# Side-chain substitutions in a minibinder against a glycoside hydrolase

The target is a glycoside hydrolase family 2 catalytic domain-containing protein from the Terrabacteria group.

Target sequence: MFGYVPDNLEEFVLASQISQAEAKKFFIEMVRLKKWRRTGIIWWNLLDCWPQFSDAVVDYYFVKKLAYYYIKRVQQPICLMMDEPENWNHRVVLGNDSNDTVVVAYSVEDGETGELLLSGETVSRANENKEVGAIRMLPGAKRLFVLKWRVGNEEYGNHYISGYVPFDLEQYKCWLKRIELLPQPFDSGNSWR

Starting binder sequence: GLEDYERRVPAALKELIDKGGSPQKLSAVKAVLNLAFGEDAPRPPTPRRAMYALAFILDQIQN

All structures and outcomes here come from computational prediction, and none is measured at the bench.

1. Binding under Q24E/A31R/R48L is predicted to be severely impaired. In the starting binder, Gln24 and Ala31 of helix 2 lie by target Gln52 and Asn45, respectively. Arg48, in helix 3, packs against target Tyr160, Ile161 and Val165 and hydrogen-bonds to the Ile161 backbone. A leucine side chain cannot make that bond, but the candidate has no reliable pose and the substitutions cannot be judged separately.

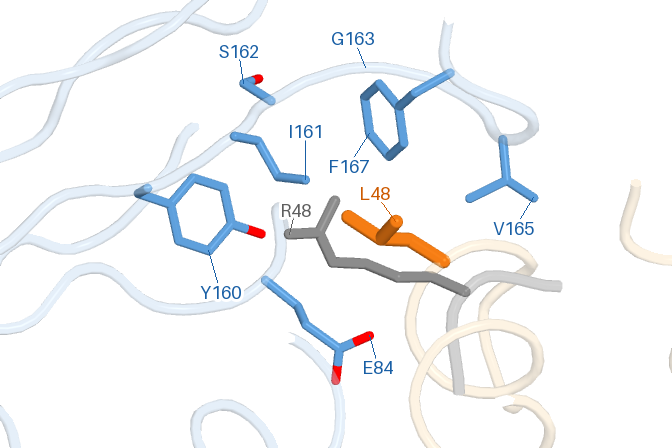
R48L, overlaid on the earlier pose near target Tyr160, Ile161 and Val165, with the old side chain gray, the new one orange and target residues blue. Each close-up shows one of several predicted models, with close polar atoms joined by dashes; the text follows the consensus of the predictions, so the two can differ.

2. Q24E/A31R/Q60M is predicted to strongly disfavor complex formation. This candidate keeps Arg48 and instead changes Gln60, a helix 3 residue that grazes target Gln52. Again no dependable pose emerges, so contacts cannot explain the loss.

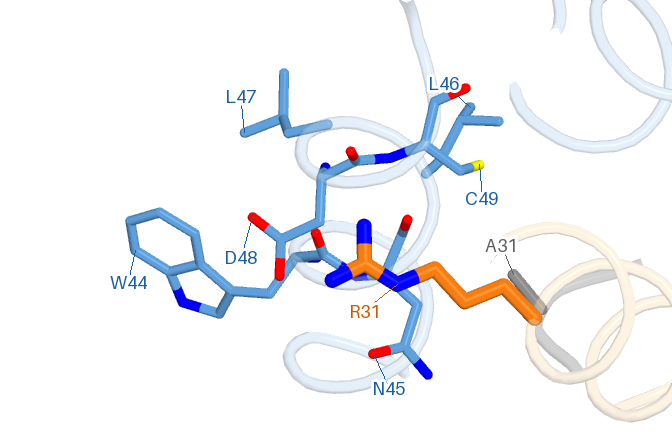
A31R, overlaid on the earlier pose near target Asn45, Asp48 and Cys49.

3. Evaluated next, Q24F/L35A/D59N greatly hurts predicted binding. Binder Leu35, in helix 2, packs against target Phe27, Val31 and Ile42, while Asp59, in helix 3, hydrogen-bonds to target Gln20 and forms a salt bridge with Lys24. Alanine removes hydrophobic bulk and asparagine removes the charge. Either could matter, as could Phe24, but the pose is too uncertain to tell.

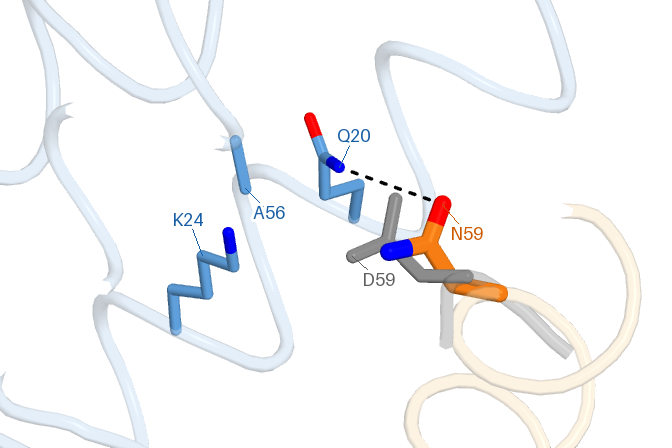
D59N beside target Gln20 and Lys24.

4. Predicted binding under Y52F is preserved. Like the tyrosine it replaces in helix 3, phenylalanine rests against target Glu22, Ala23, Phe26 and Phe27. This suggests that the ring does the work and the hydroxyl is dispensable. With no clear gain, the starting sequence remains the working design.

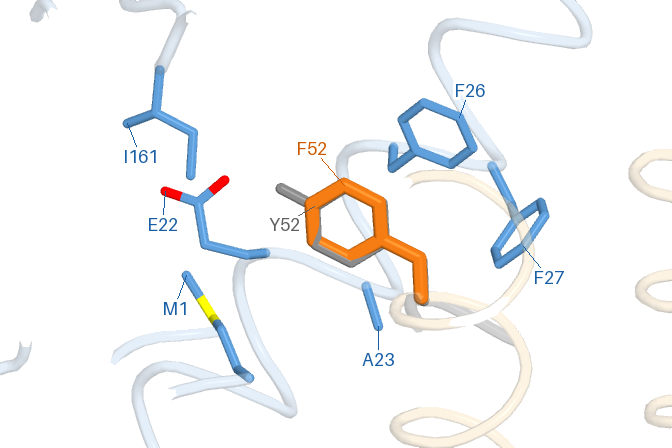
Y52F with target Glu22, Ala23, Phe26 and Phe27.

5. V32L likely disfavors complex formation, by a wide computed margin. Binder Val32, in helix 2, packs against target Phe27. Leucine is also hydrophobic but reaches farther and branches differently, so the site may be too tight for it. No credible pose is available to confirm this.

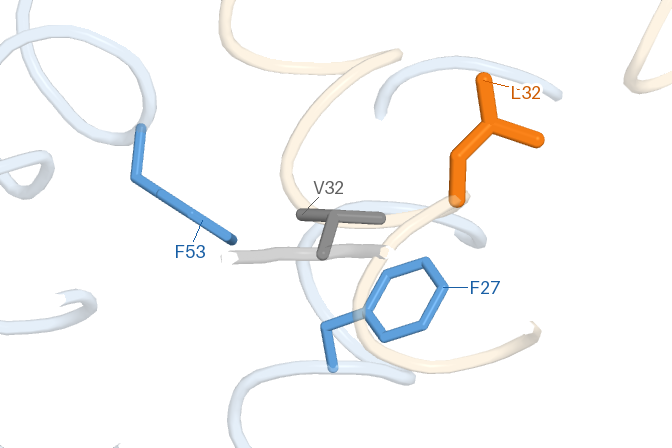
V32L, overlaid on the earlier pose near target Phe27 and Phe53.

6. D59E neither helps nor hurts modelled binding. The longer glutamate keeps the salt bridge to target Lys24 and still touches Gln20, although the hydrogen bond to Gln20 is lost. Retaining the negative charge may therefore matter more than exact length. The working design keeps Asp59.

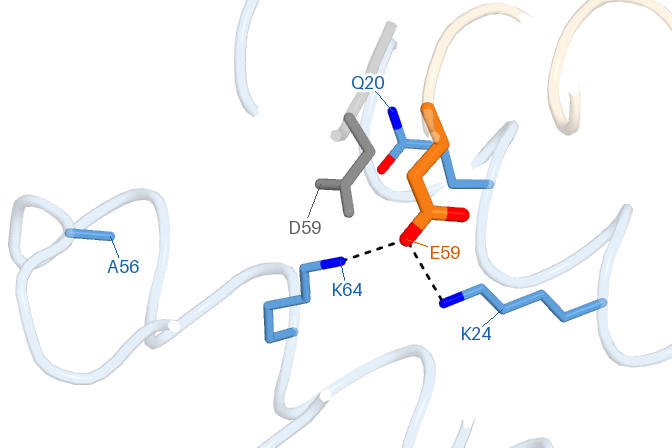
D59E beside target Gln20 and Lys24.

7. Binding under L35F is predicted to be impaired. The ring keeps leucine's contacts with target Phe27, Val31 and Ile42 and adds Met30 and Leu46. However, binder Ala36 loses contact with target Phe27, and binder Arg49 with target Met30. The extra bulk seems to displace neighboring packing, and Leu35 stays.

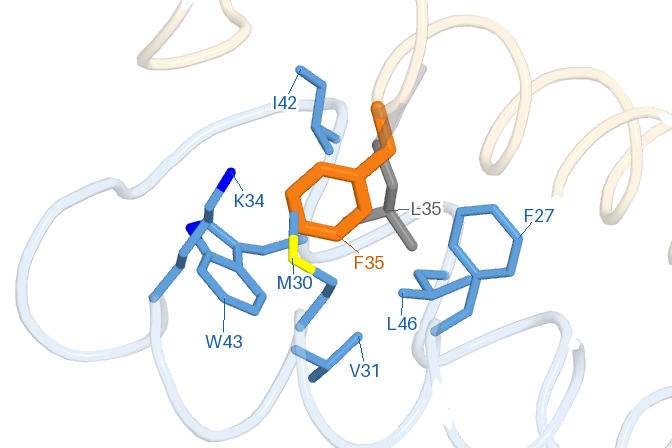
L35F among target Phe27, Met30, Val31, Ile42 and Leu46.

8. P10R is predicted to favor complex formation. Neither residue at this helix 1 position makes a lasting contact with the target, so the benefit is presumably indirect. Proline lacks the backbone NH that helical hydrogen bonding requires, and replacing it may steady the helix. Binder Tyr5, in the same helix, now packs against target Val165, while the loop residue Asp40 loses touch with target Trp36. This candidate becomes the working design.

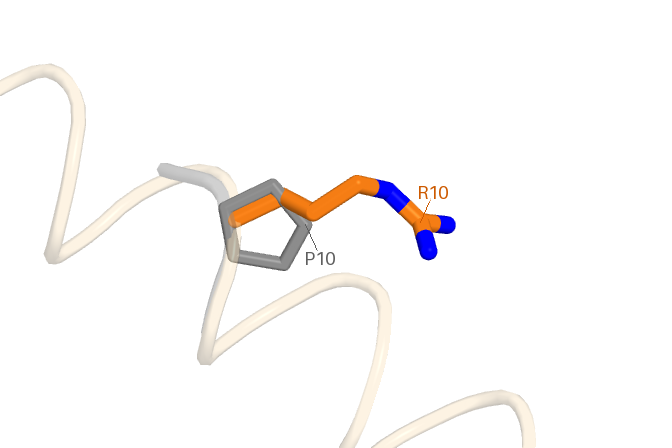
P10R, with no target residue near enough to draw.

9. Evaluated with Arg10 in place, Q24E/A31R/Q60M leaves predicted binding about the same. Binder Arg31 extends past alanine's reach to form a salt bridge with target Asp48, pack against Cys49 and hydrogen-bond to the Asn45 backbone. Binder Met60 packs against target Gln52, which Glu24 only brushes. The set is not carried forward, but its contrast with candidate 2 shows how much an outcome can depend on the surrounding sequence.

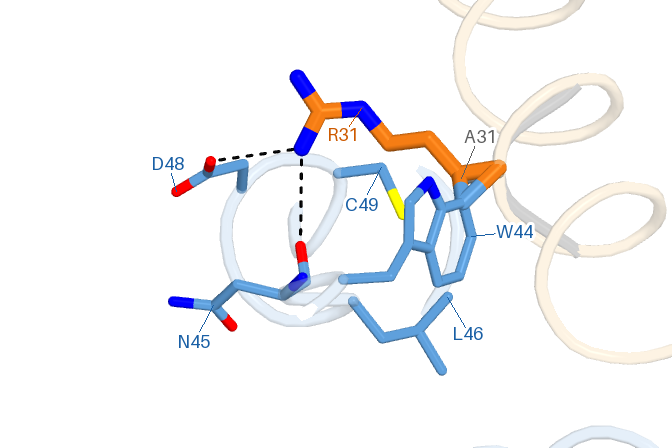
A31R with target Asn45, Asp48 and Cys49.

10. Binding under Q60M alone is predicted to be severely impaired. Methionine now lies against target Phe53 instead of Gln52. Binder Ala28 loses target Gln52, binder Tyr5 loses target Val165, and binder Pro42 loses target Lys34, suggesting a shift across the interface. Since candidate 9 tolerates Met60, its cost appears to depend on its companions. Gln60 stays.

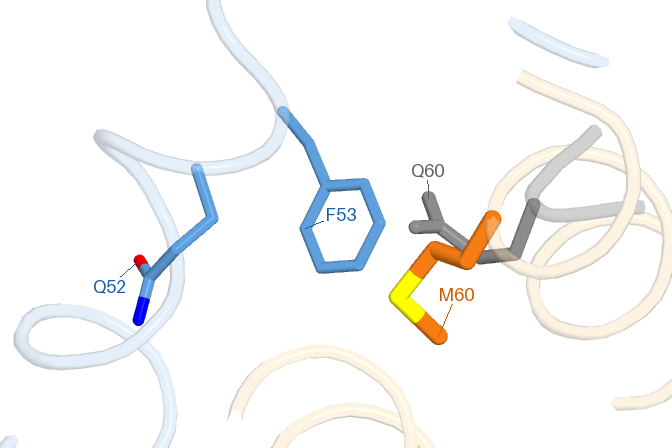
Q60M beside target Gln52 and Phe53.

11. R48L/F56L/D59Q is expected to strongly disfavor complex formation. All these substitutions lie in helix 3. Leu48 touches target Phe26 but gives up arginine's contacts with Tyr160, Ile161 and Val165, hydrogen bonds included. Leu56 keeps phenylalanine's partners, target Lys24 and Phe53, and adds Ala23 and Phe27. Gln59 hydrogen-bonds to target Gln20 and Lys24 but cannot form the salt bridge. The lost polar interactions are a plausible cause, though no single substitution can be blamed.

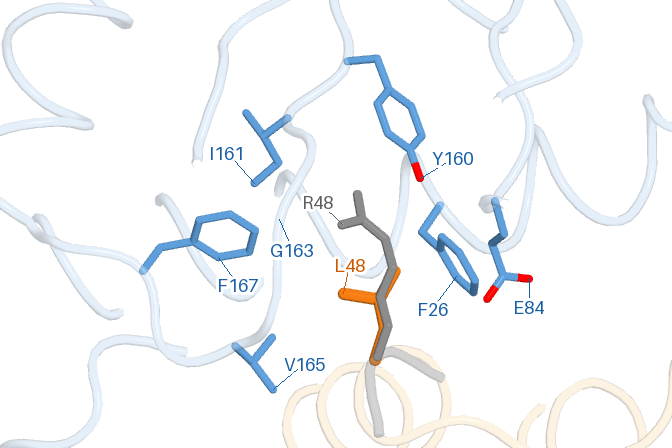
R48L near target Phe26, Tyr160, Ile161 and Val165.

12. Q24E/A31R/L58Q helps modelled binding. Binder Arg31 again forms a salt bridge with target Asp48 and packs against Asn45 and Cys49. Glu24 still only skims target Gln52. Position 58, in helix 3, has no persistent target contact before or after, and a polar glutamine may suit it better than leucine. Compared with candidate 9, this one both gains Gln58 and retains Gln60, so the credit cannot be divided. The whole set joins Arg10 in the working design.

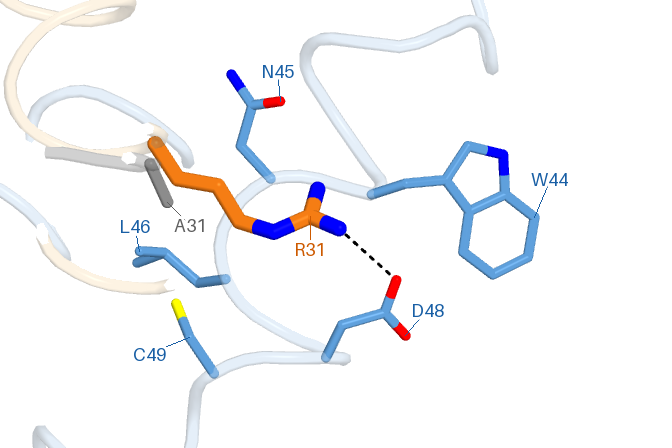
A31R alongside target Asn45, Asp48 and Cys49.

13. Predicted binding under R31Y is impaired. Tyrosine packs against target Val31, Asn45, Leu46 and Cys49 and hydrogen-bonds to the backbone of Ile42 and Leu46, but the salt bridge to Asp48 disappears. This single substitution suggests that the charge pair is worth more than the broader contact of a ring. Arg31 stays.

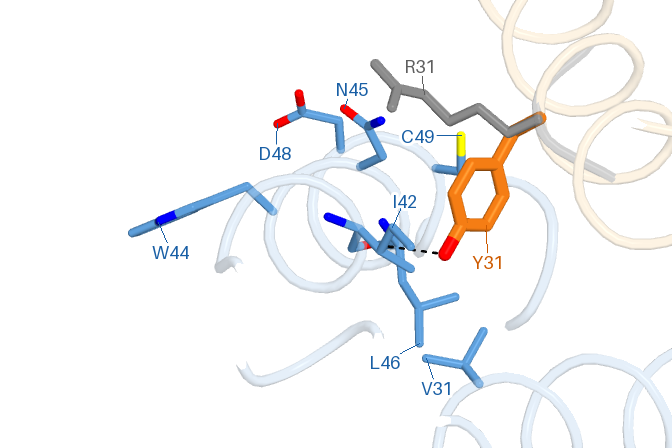
R31Y among target Val31, Ile42, Asn45, Leu46, Asp48 and Cys49.

14. D40N/Y52W/N63F likely disfavors complex formation, with a large computed loss. Binder Asn40 gains a backbone hydrogen bond to target Lys34, where aspartate had no stable contact. Trp52 keeps tyrosine's partners and also reaches target Met1 and Ile161. At the binder's C-terminus, Phe63 loses the contact that asparagine made with target Ala56. Crowding by tryptophan or an exposed phenylalanine could be responsible, but neither is tested alone. The working design is unchanged.

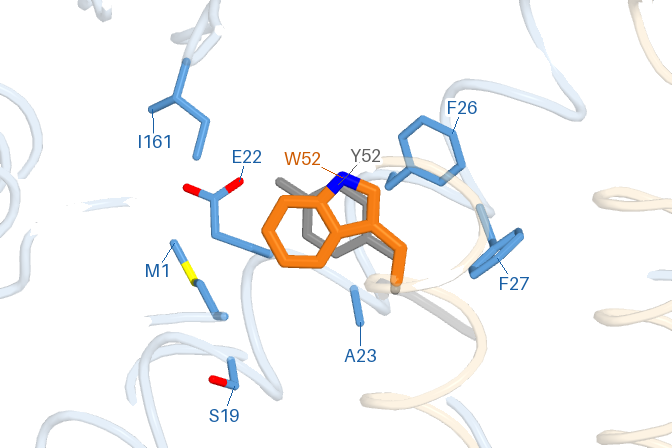
Y52W with target Met1, Glu22, Ala23, Phe26, Phe27 and Ile161.

15. Y52N hurts predicted binding. Asparagine still touches target Ala23, Phe26 and Phe27 but no longer reaches Glu22. A small polar amide probably covers this largely hydrophobic patch poorly. Together with the neutral Y52F result, this points to the value of the ring, and Tyr52 stays.

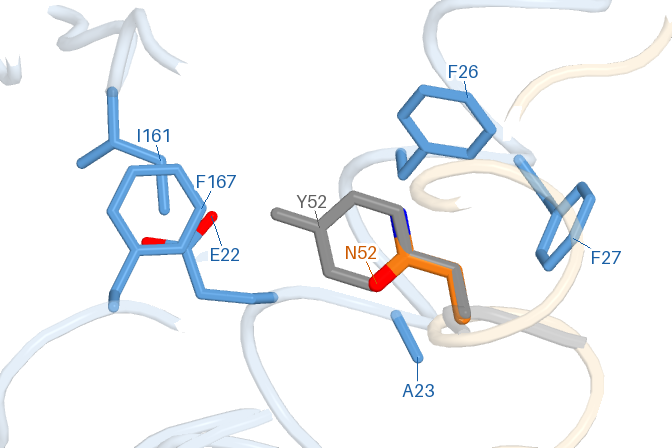
Y52N with target Glu22, Ala23, Phe26 and Phe27.

The best design overall is candidate 12, which carries P10R/Q24E/A31R/L58Q. Its interface is modelled with confidence, and its predicted binding is far better than that of the starting binder.

Final binder sequence: GLEDYERRVRAALKELIDKGGSPEKLSAVKRVLNLAFGEDAPRPPTPRRAMYALAFIQDQIQN

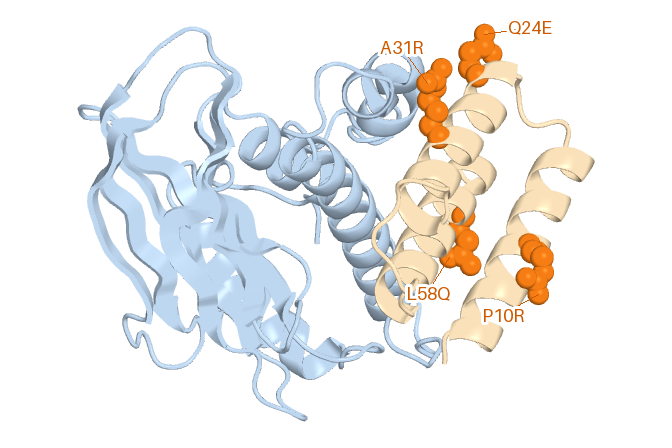
The final complex, with the target pale blue, the binder pale orange and side chains that differ from the start shown as orange spheres.

Against this target, the predictions favor closely fitted hydrophobic side chains around target Phe26 and Phe27. Binder position 52 suits tyrosine or phenylalanine, position 32 valine and position 35 leucine, with Phe56 packing nearby against target Lys24 and Phe53. Added bulk at 32 or 35, or a small polar residue at 52, is best avoided.

Around this core, the models favor complementary charges: arginine at binder position 31 for target Asp48, and aspartate or glutamate at 59 for target Lys24. Binder Arg48, which hydrogen-bonds to the target Ile161 backbone, also looks worth keeping, although it is only replaced in combination. Binder Arg49 pairs with target Glu84 but is never varied. Glutamine is the safer choice at binder position 60, where it hydrogen-bonds to the target Gln52 backbone in the final model. Away from the interface, the predictions prefer arginine to proline at position 10 in helix 1.